Mutating a nanobody against a wheat Bowman-Birk trypsin inhibitor

The surface covered by this nanobody consisted of short strands and neighbouring loops on the Bowman-Birk type trypsin inhibitor of wheat (Triticum aestivum). It mixed hydrophobic side chains with polar and charged ones.

The target sequence was: EEAMPSAWPCCDECGTCTRMIPPRCTCMDVSPSGCHPACKNCVQTTLGGRDVFWCMLRIENFCKRRCTPAR

The starting nanobody was: QLQLVESGGGLVQAGGSMRLSCAASGTLDNAFVGWHRQAPGKQRELVARIFGRYTIYDDSVKGRFTISRDNTKNTVYLQMNSLKVEDTAVYYCAAIPLDDDDDDAEVKEYWGQGTQVTVSS

Predicted starting complex, target first:
Amino acid sequence: EEAMPSAWPCCDECGTCTRMIPPRCTCMDVSPSGCHPACKNCVQTTLGGRDVFWCMLRIENFCKRRCTPAR
Amino acid sequence: QLQLVESGGGLVQAGGSMRLSCAASGTLDNAFVGWHRQAPGKQRELVARIFGRYTIYDDSVKGRFTISRDNTKNTVYLQMNSLKVEDTAVYYCAAIPLDDDDDDAEVKEYWGQGTQVTVSS
Repeated sequence: EEAMPSAWPCCDECGTCTRMIPPRCTCMDVSPSGCHPACKNCVQTTLGGRDVFWCMLRIENFCKRRCTPAR
Repeated sequence: QLQLVESGGGLVQAGGSMRLSCAASGTLDNAFVGWHRQAPGKQRELVARIFGRYTIYDDSVKGRFTISRDNTKNTVYLQMNSLKVEDTAVYYCAAIPLDDDDDDAEVKEYWGQGTQVTVSS
């Protein structure tokens, strides 16, 4: 069973978001190891000779915080 | 049912330029659209992808290739400059439409038939 409050997604490069509150957004980040568990549309592709994963779905609160520290 | 048709490939000398086009039978407004390539004996790889104002490129083509789109013509382009023999491949256009009204996680990826790009030394 997923732990909802502590499973906050993050995104460094946000895509488009709905205009609803809370917004649902795509994330343009790629991952070498898979998508966030909330991402039901996780697409694998080959980039630079390695497999990477993209979340091709708008997810609630995806863009509320960055995955990497702010500069 | 989205159909994609690539055009613009052919033979070009190293250092030259070429522009590929991907014409879609429907709107690409809310779609991830990418160019992929497959060289002989190699795995098909993403070259560039565009979604809204966002683009991503394989490191080997950054600064040389530009992906762009014209939504009024439902067409995505790949401008290829400073071509190298290593760029020789079949280039494919692919699109993944997003359905804002459907929370179903199933995605449909549409592919063109490919266009050959050959870079001679």

Residues were numbered sequentially along each chain, not by an antibody scheme. All structures and effects on binding were computed predictions, not measurements. Each variant was made by mutating the template, meaning the best binder so far.

The first variant carried I96Y/D103P, both in CDR3, and its predicted binding was superior to that of the start. The starting design had no reliable placement on the target, whereas now Y96 lay against target M56 and P103 against target R24. Either mutation could have been responsible, and both entered the template.

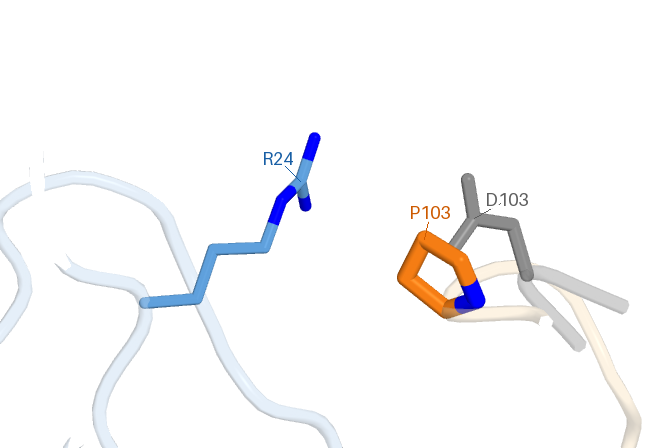
D103P is shown near target R24, with the old side chain gray, the new one orange and the target's residues blue. Each close-up shows one of several predicted models, with close polar atoms joined by dashes; the text follows the consensus of the predictions, so the two can differ.

Against this template, Y54H in CDR2 was predicted to give a slightly better binder. Histidine kept the tyrosine's packing against target G15 and M28 and added a hydrogen bond to the G15 backbone. A smaller ring with polar nitrogens plausibly suited the backbone of this loop. H54 was carried forward.

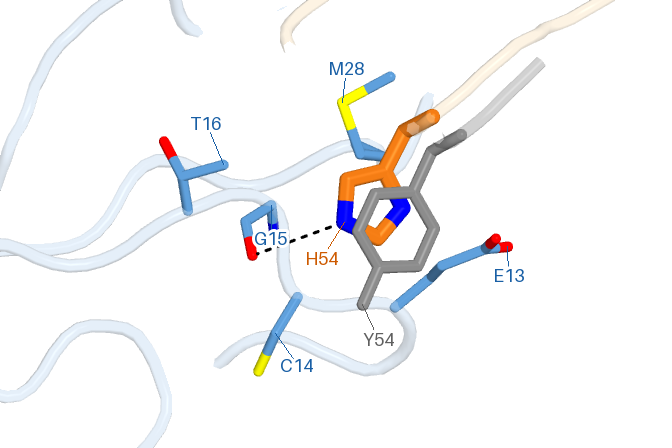
Y54H is shown with target E13, C14, G15, T16 and M28.

H54L/D101W/V107F probably left the binder holding less tightly, as modelled, and was dropped. Leucine could not supply the histidine's side-chain hydrogen bond, and phenylalanine added bulk where V107 had met target N41 and V43. Binder D101 had had no regular partner. The variant could not be placed reliably, so the cause remained uncertain.

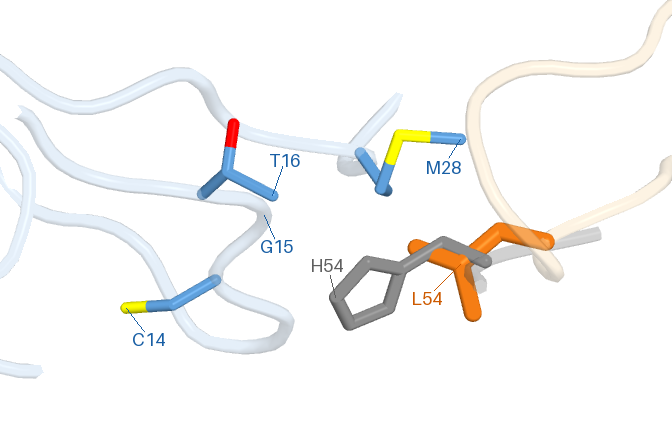
H54L is shown with target C14, G15, T16 and M28.

In predicted binding, L98V in CDR3 was on par with the template. Valine retained the leucine's contact with target R58 and also reached T26, while binder L46 and Y96 gained packing against target W54. These additions brought no evident benefit, and L98 stayed.

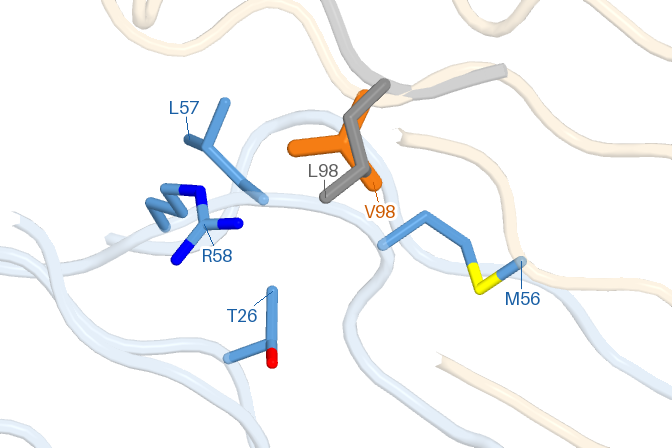
L98V is shown with target T26, M56, L57 and R58.

F51K/H54Y/V107P was predicted to give a poorer binder and was set aside. Lysine replaced a CDR2 ring that had rested on target T16 and T26, tyrosine reversed the earlier change at binder position 54, and proline constrained the backbone where valine had met target N41 and V43. No dependable complex emerged to show which change mattered.

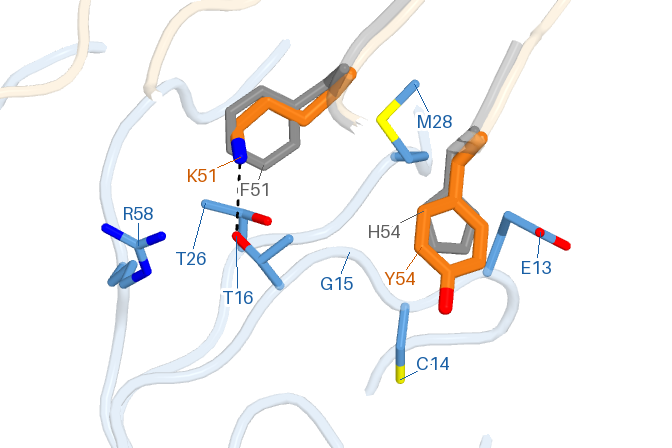
H54Y and F51K are shown with target E13, C14, G15, T16, T26, M28 and R58.

I56L/L98I/P103D left the binder holding the target far more tightly, by prediction. Where leucine had met only target R58, I98 lay against T26, M56 and R58. Binder Y96 gained target W54, although binder F32 lost T26. Binder position 56, in CDR2, gave up target M28 and only grazed V30 and L47, and the restored D103 had no lasting contact. The fit of isoleucine, branched like valine but a carbon larger, was a plausible explanation, though the mutations were not separated here. All three passed into the template.

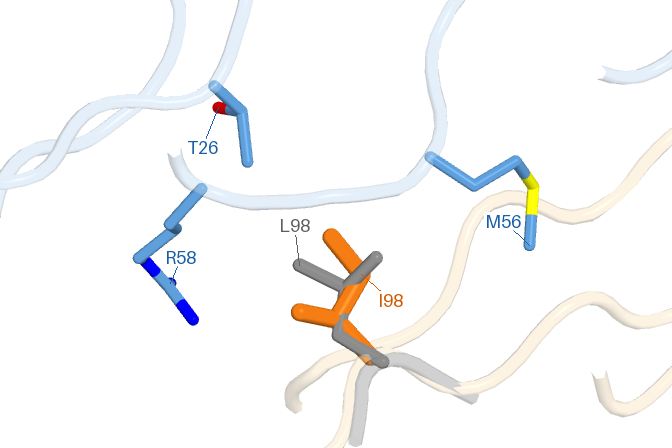
L98I is shown with target T26, M56 and R58.

R49S/V107H was far inferior to the new template in predicted binding and was discarded. Binder R49, in CDR2, had hydrogen bonded to the backbone of target M28 and leaned on target W54. Serine kept only the packing. Binder H54 also lost hydrogen bonds to target E13 and C14, and binder D100 lost its salt bridge to target R58. H107 gained a hydrogen bond to target N41 and contact with C42, which apparently did not compensate.

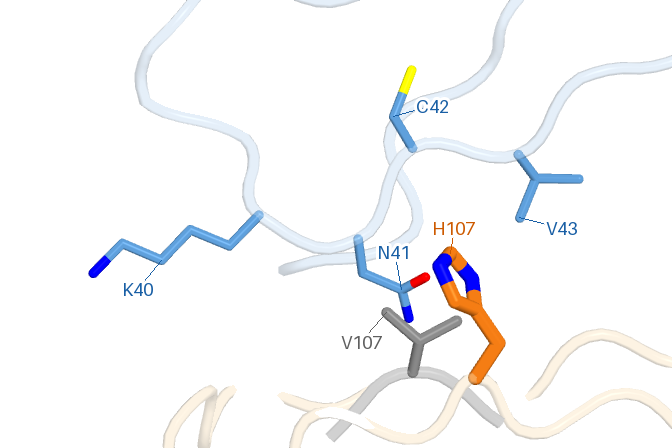
V107H is shown with target K40, N41, C42 and V43.

Y96F/V107D was predicted to leave binding about unchanged, and the template stood. Phenylalanine covered target V43, W54 and M56 just as tyrosine had, suggesting that this hydrophobic patch needed the ring more than the hydroxyl. D107 only brushed target K40 and N41, while binder D99 gained contacts that included a backbone hydrogen bond with target M56.

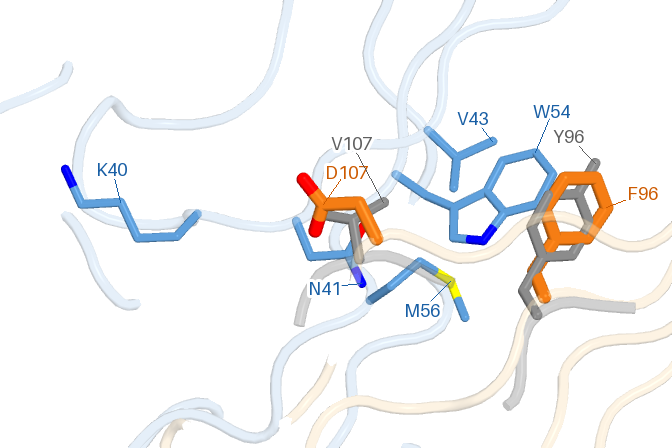
Y96F and V107D are shown with target K40, N41, V43, W54 and M56.

With R49Y/E106S/V107S, the binder was expected to hold far less tightly, and none of the three was kept. Tyrosine preserved both the bond to the target M28 backbone and the packing on W54, so those contacts did not explain the drop. S106 gained a backbone hydrogen bond to target N41, which S107 scarcely reached. Further away, binder H54 again lost its bonds to target E13 and C14, and binder I98 lost target T26, hinting at a wider disturbance.

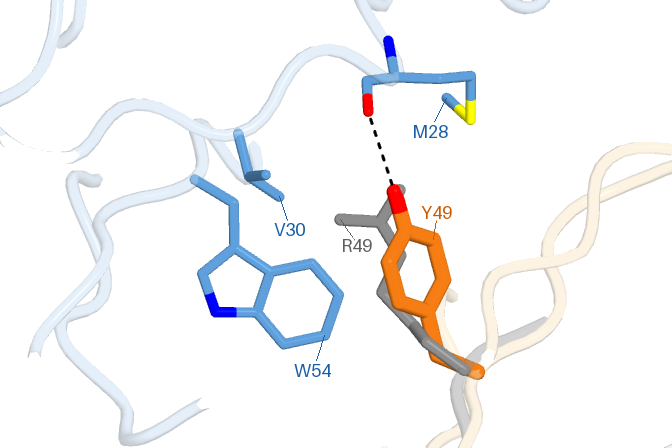
R49Y is shown with target M28, V30 and W54.

A31V/F51K was on par with the template in computed binding and was not adopted. Binder position 31, in CDR1, had no regular partner before or after. K51 kept target M28 but gave up the phenylalanine's contacts with T16 and T26. New backbone hydrogen bonds from binder D99 to target M56 and R58 may have offset that loss.

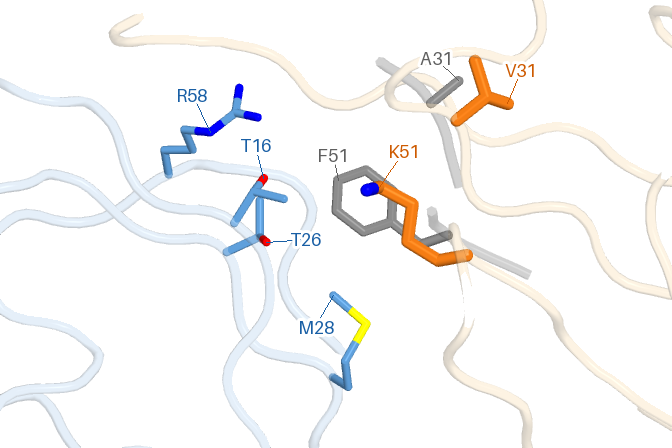
F51K and A31V are shown with target T16, T26, M28 and R58.

F51K/D103P/V107P was predicted to make a poorer binder, so the template remained. K51 again packed only on target M28, this time with its positive charge near target R58. The two prolines made glancing contacts, and binder I98 lost target M56, though binder D101 gained a salt bridge to target R24. Since F51K had just been tolerated, charge repulsion seemed at most part of the cause, and a stiffer CDR3 may have contributed.

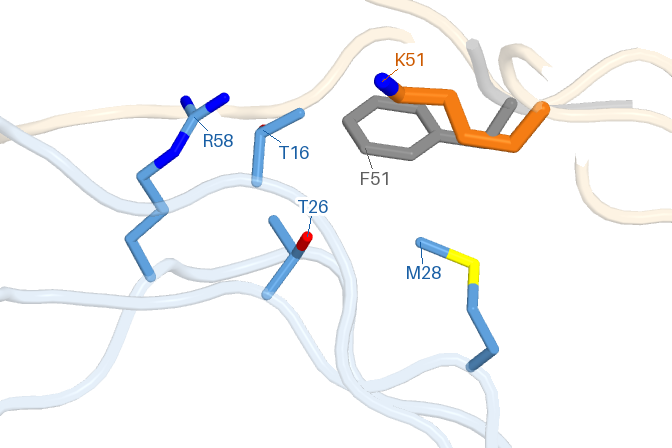
F51K is shown with target T16, T26, M28 and R58.

Y96V left the modelled binder holding far less tightly and was rejected. Tyrosine had spanned target V43, W54 and M56, whereas valine reached only M56. Binder framework residues E45 and L46 lost their packing on target T46 and T45, respectively, and binder R49 lost its bond to target M28. This single mutation suggested that a large ring at position 96 both covered the hydrophobic patch and helped seat the rest of the binder.

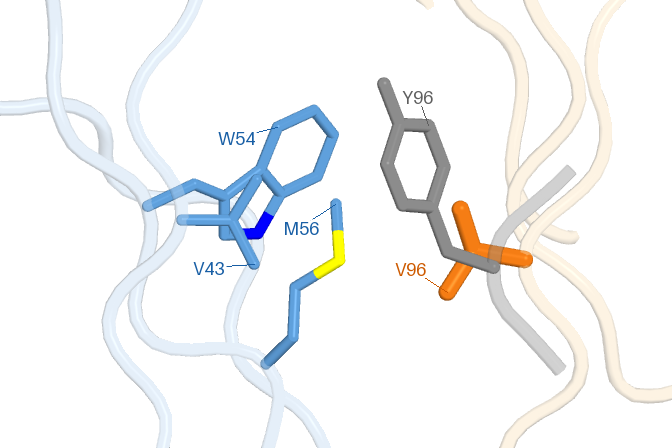
Y96V is shown with target V43, W54 and M56.

R49V/Y96H/V107W was far inferior in predicted binding and went no further. V49 lost the arginine's contacts with target M28 and W54 and met L47 instead. The smaller, more polar H96 hardly reached target M56, and W107 only skimmed N41 and V43. The whole binder shifted, with its F32 leaving target M28 and M56 and its N30 moving from target R58 to T16. Changing two residues that had shared target W54 plausibly unseated it.

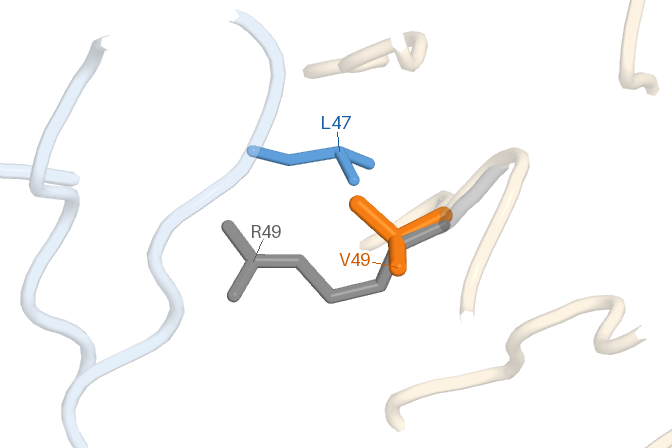
R49V is shown near target L47, with the old binder laid onto the new pose.

I98L/A105M was predicted to leave the binder essentially unchanged, and the template was retained. Leucine kept target M56 but lost T26 and R58, and binder Y96 lost target V43 and W54. In exchange, M105 packed against target K40 and L57, where alanine had only grazed L57, and binder D100 and D102 made backbone hydrogen bonds to target R24. Either these gains balanced the losses, or isoleucine had mattered less than its contacts implied.

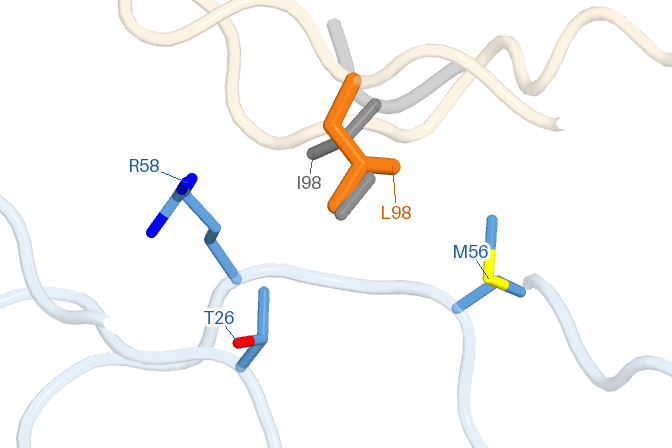
I98L is shown with target T26, M56 and R58.

R49M/D102Q/V107D was expected to leave the binder holding far less tightly and was dropped. Methionine still lay on target W54 but could not donate the arginine's hydrogen bond to the M28 backbone. Q102 found a new contact with target I59, and D107 only brushed K40, N41 and C42. Because V107D had been tolerated earlier, the loss of arginine was the likeliest cause, although it was not isolated.

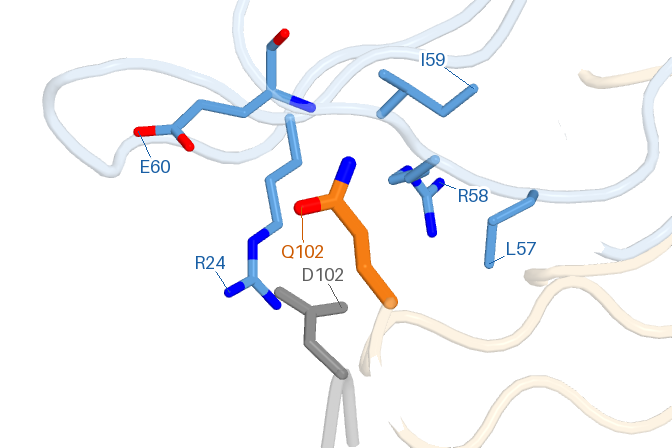
D102Q is shown with target R24, L57, R58, I59 and E60, with the old binder laid onto the new pose.

The best design overall was the sixth variant, which differed from the start by Y54H/I56L/I96Y/L98I. It was predicted to bind far better than the start, with moderate confidence in the modelled interface.

Its sequence was: QLQLVESGGGLVQAGGSMRLSCAASGTLDNAFVGWHRQAPGKQRELVARIFGRHTLYDDSVKGRFTISRDNTKNTVYLQMNSLKVEDTAVYYCAAYPIDDDDDDAEVKEYWGQGTQVTVSS

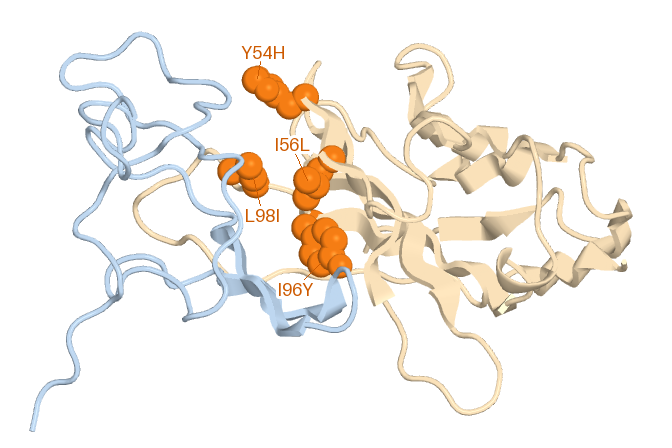
The final complex is shown with the target pale blue, the binder pale orange and the side chains that differ from the start as orange spheres.

The predictions favored a binder that covered target V43, W54 and M56 with tyrosine or phenylalanine at position 96, with binder F32 also resting on target M28, W54 and M56. They favored arginine at binder position 49, bonded to the target M28 backbone: every variant that replaced it fared far worse, though each carried other mutations too. Histidine at binder position 54 offered a slight advantage beside the target loop from E13 to G15. An aliphatic side chain suited position 98, where isoleucine made the broadest contact. Around this core, binder N30 and D100 engaged target R58, and framework residues Q43, E45 and L46 met the target strand from T45 to L47.

Binder positions 31, 51, 105 and 107 tolerated some change without a predicted gain. The predictions argued against shrinking the ring at 96 or replacing R49 and, less certainly, against proline or a bulky ring at 107, which appeared only in combinations that fared worse.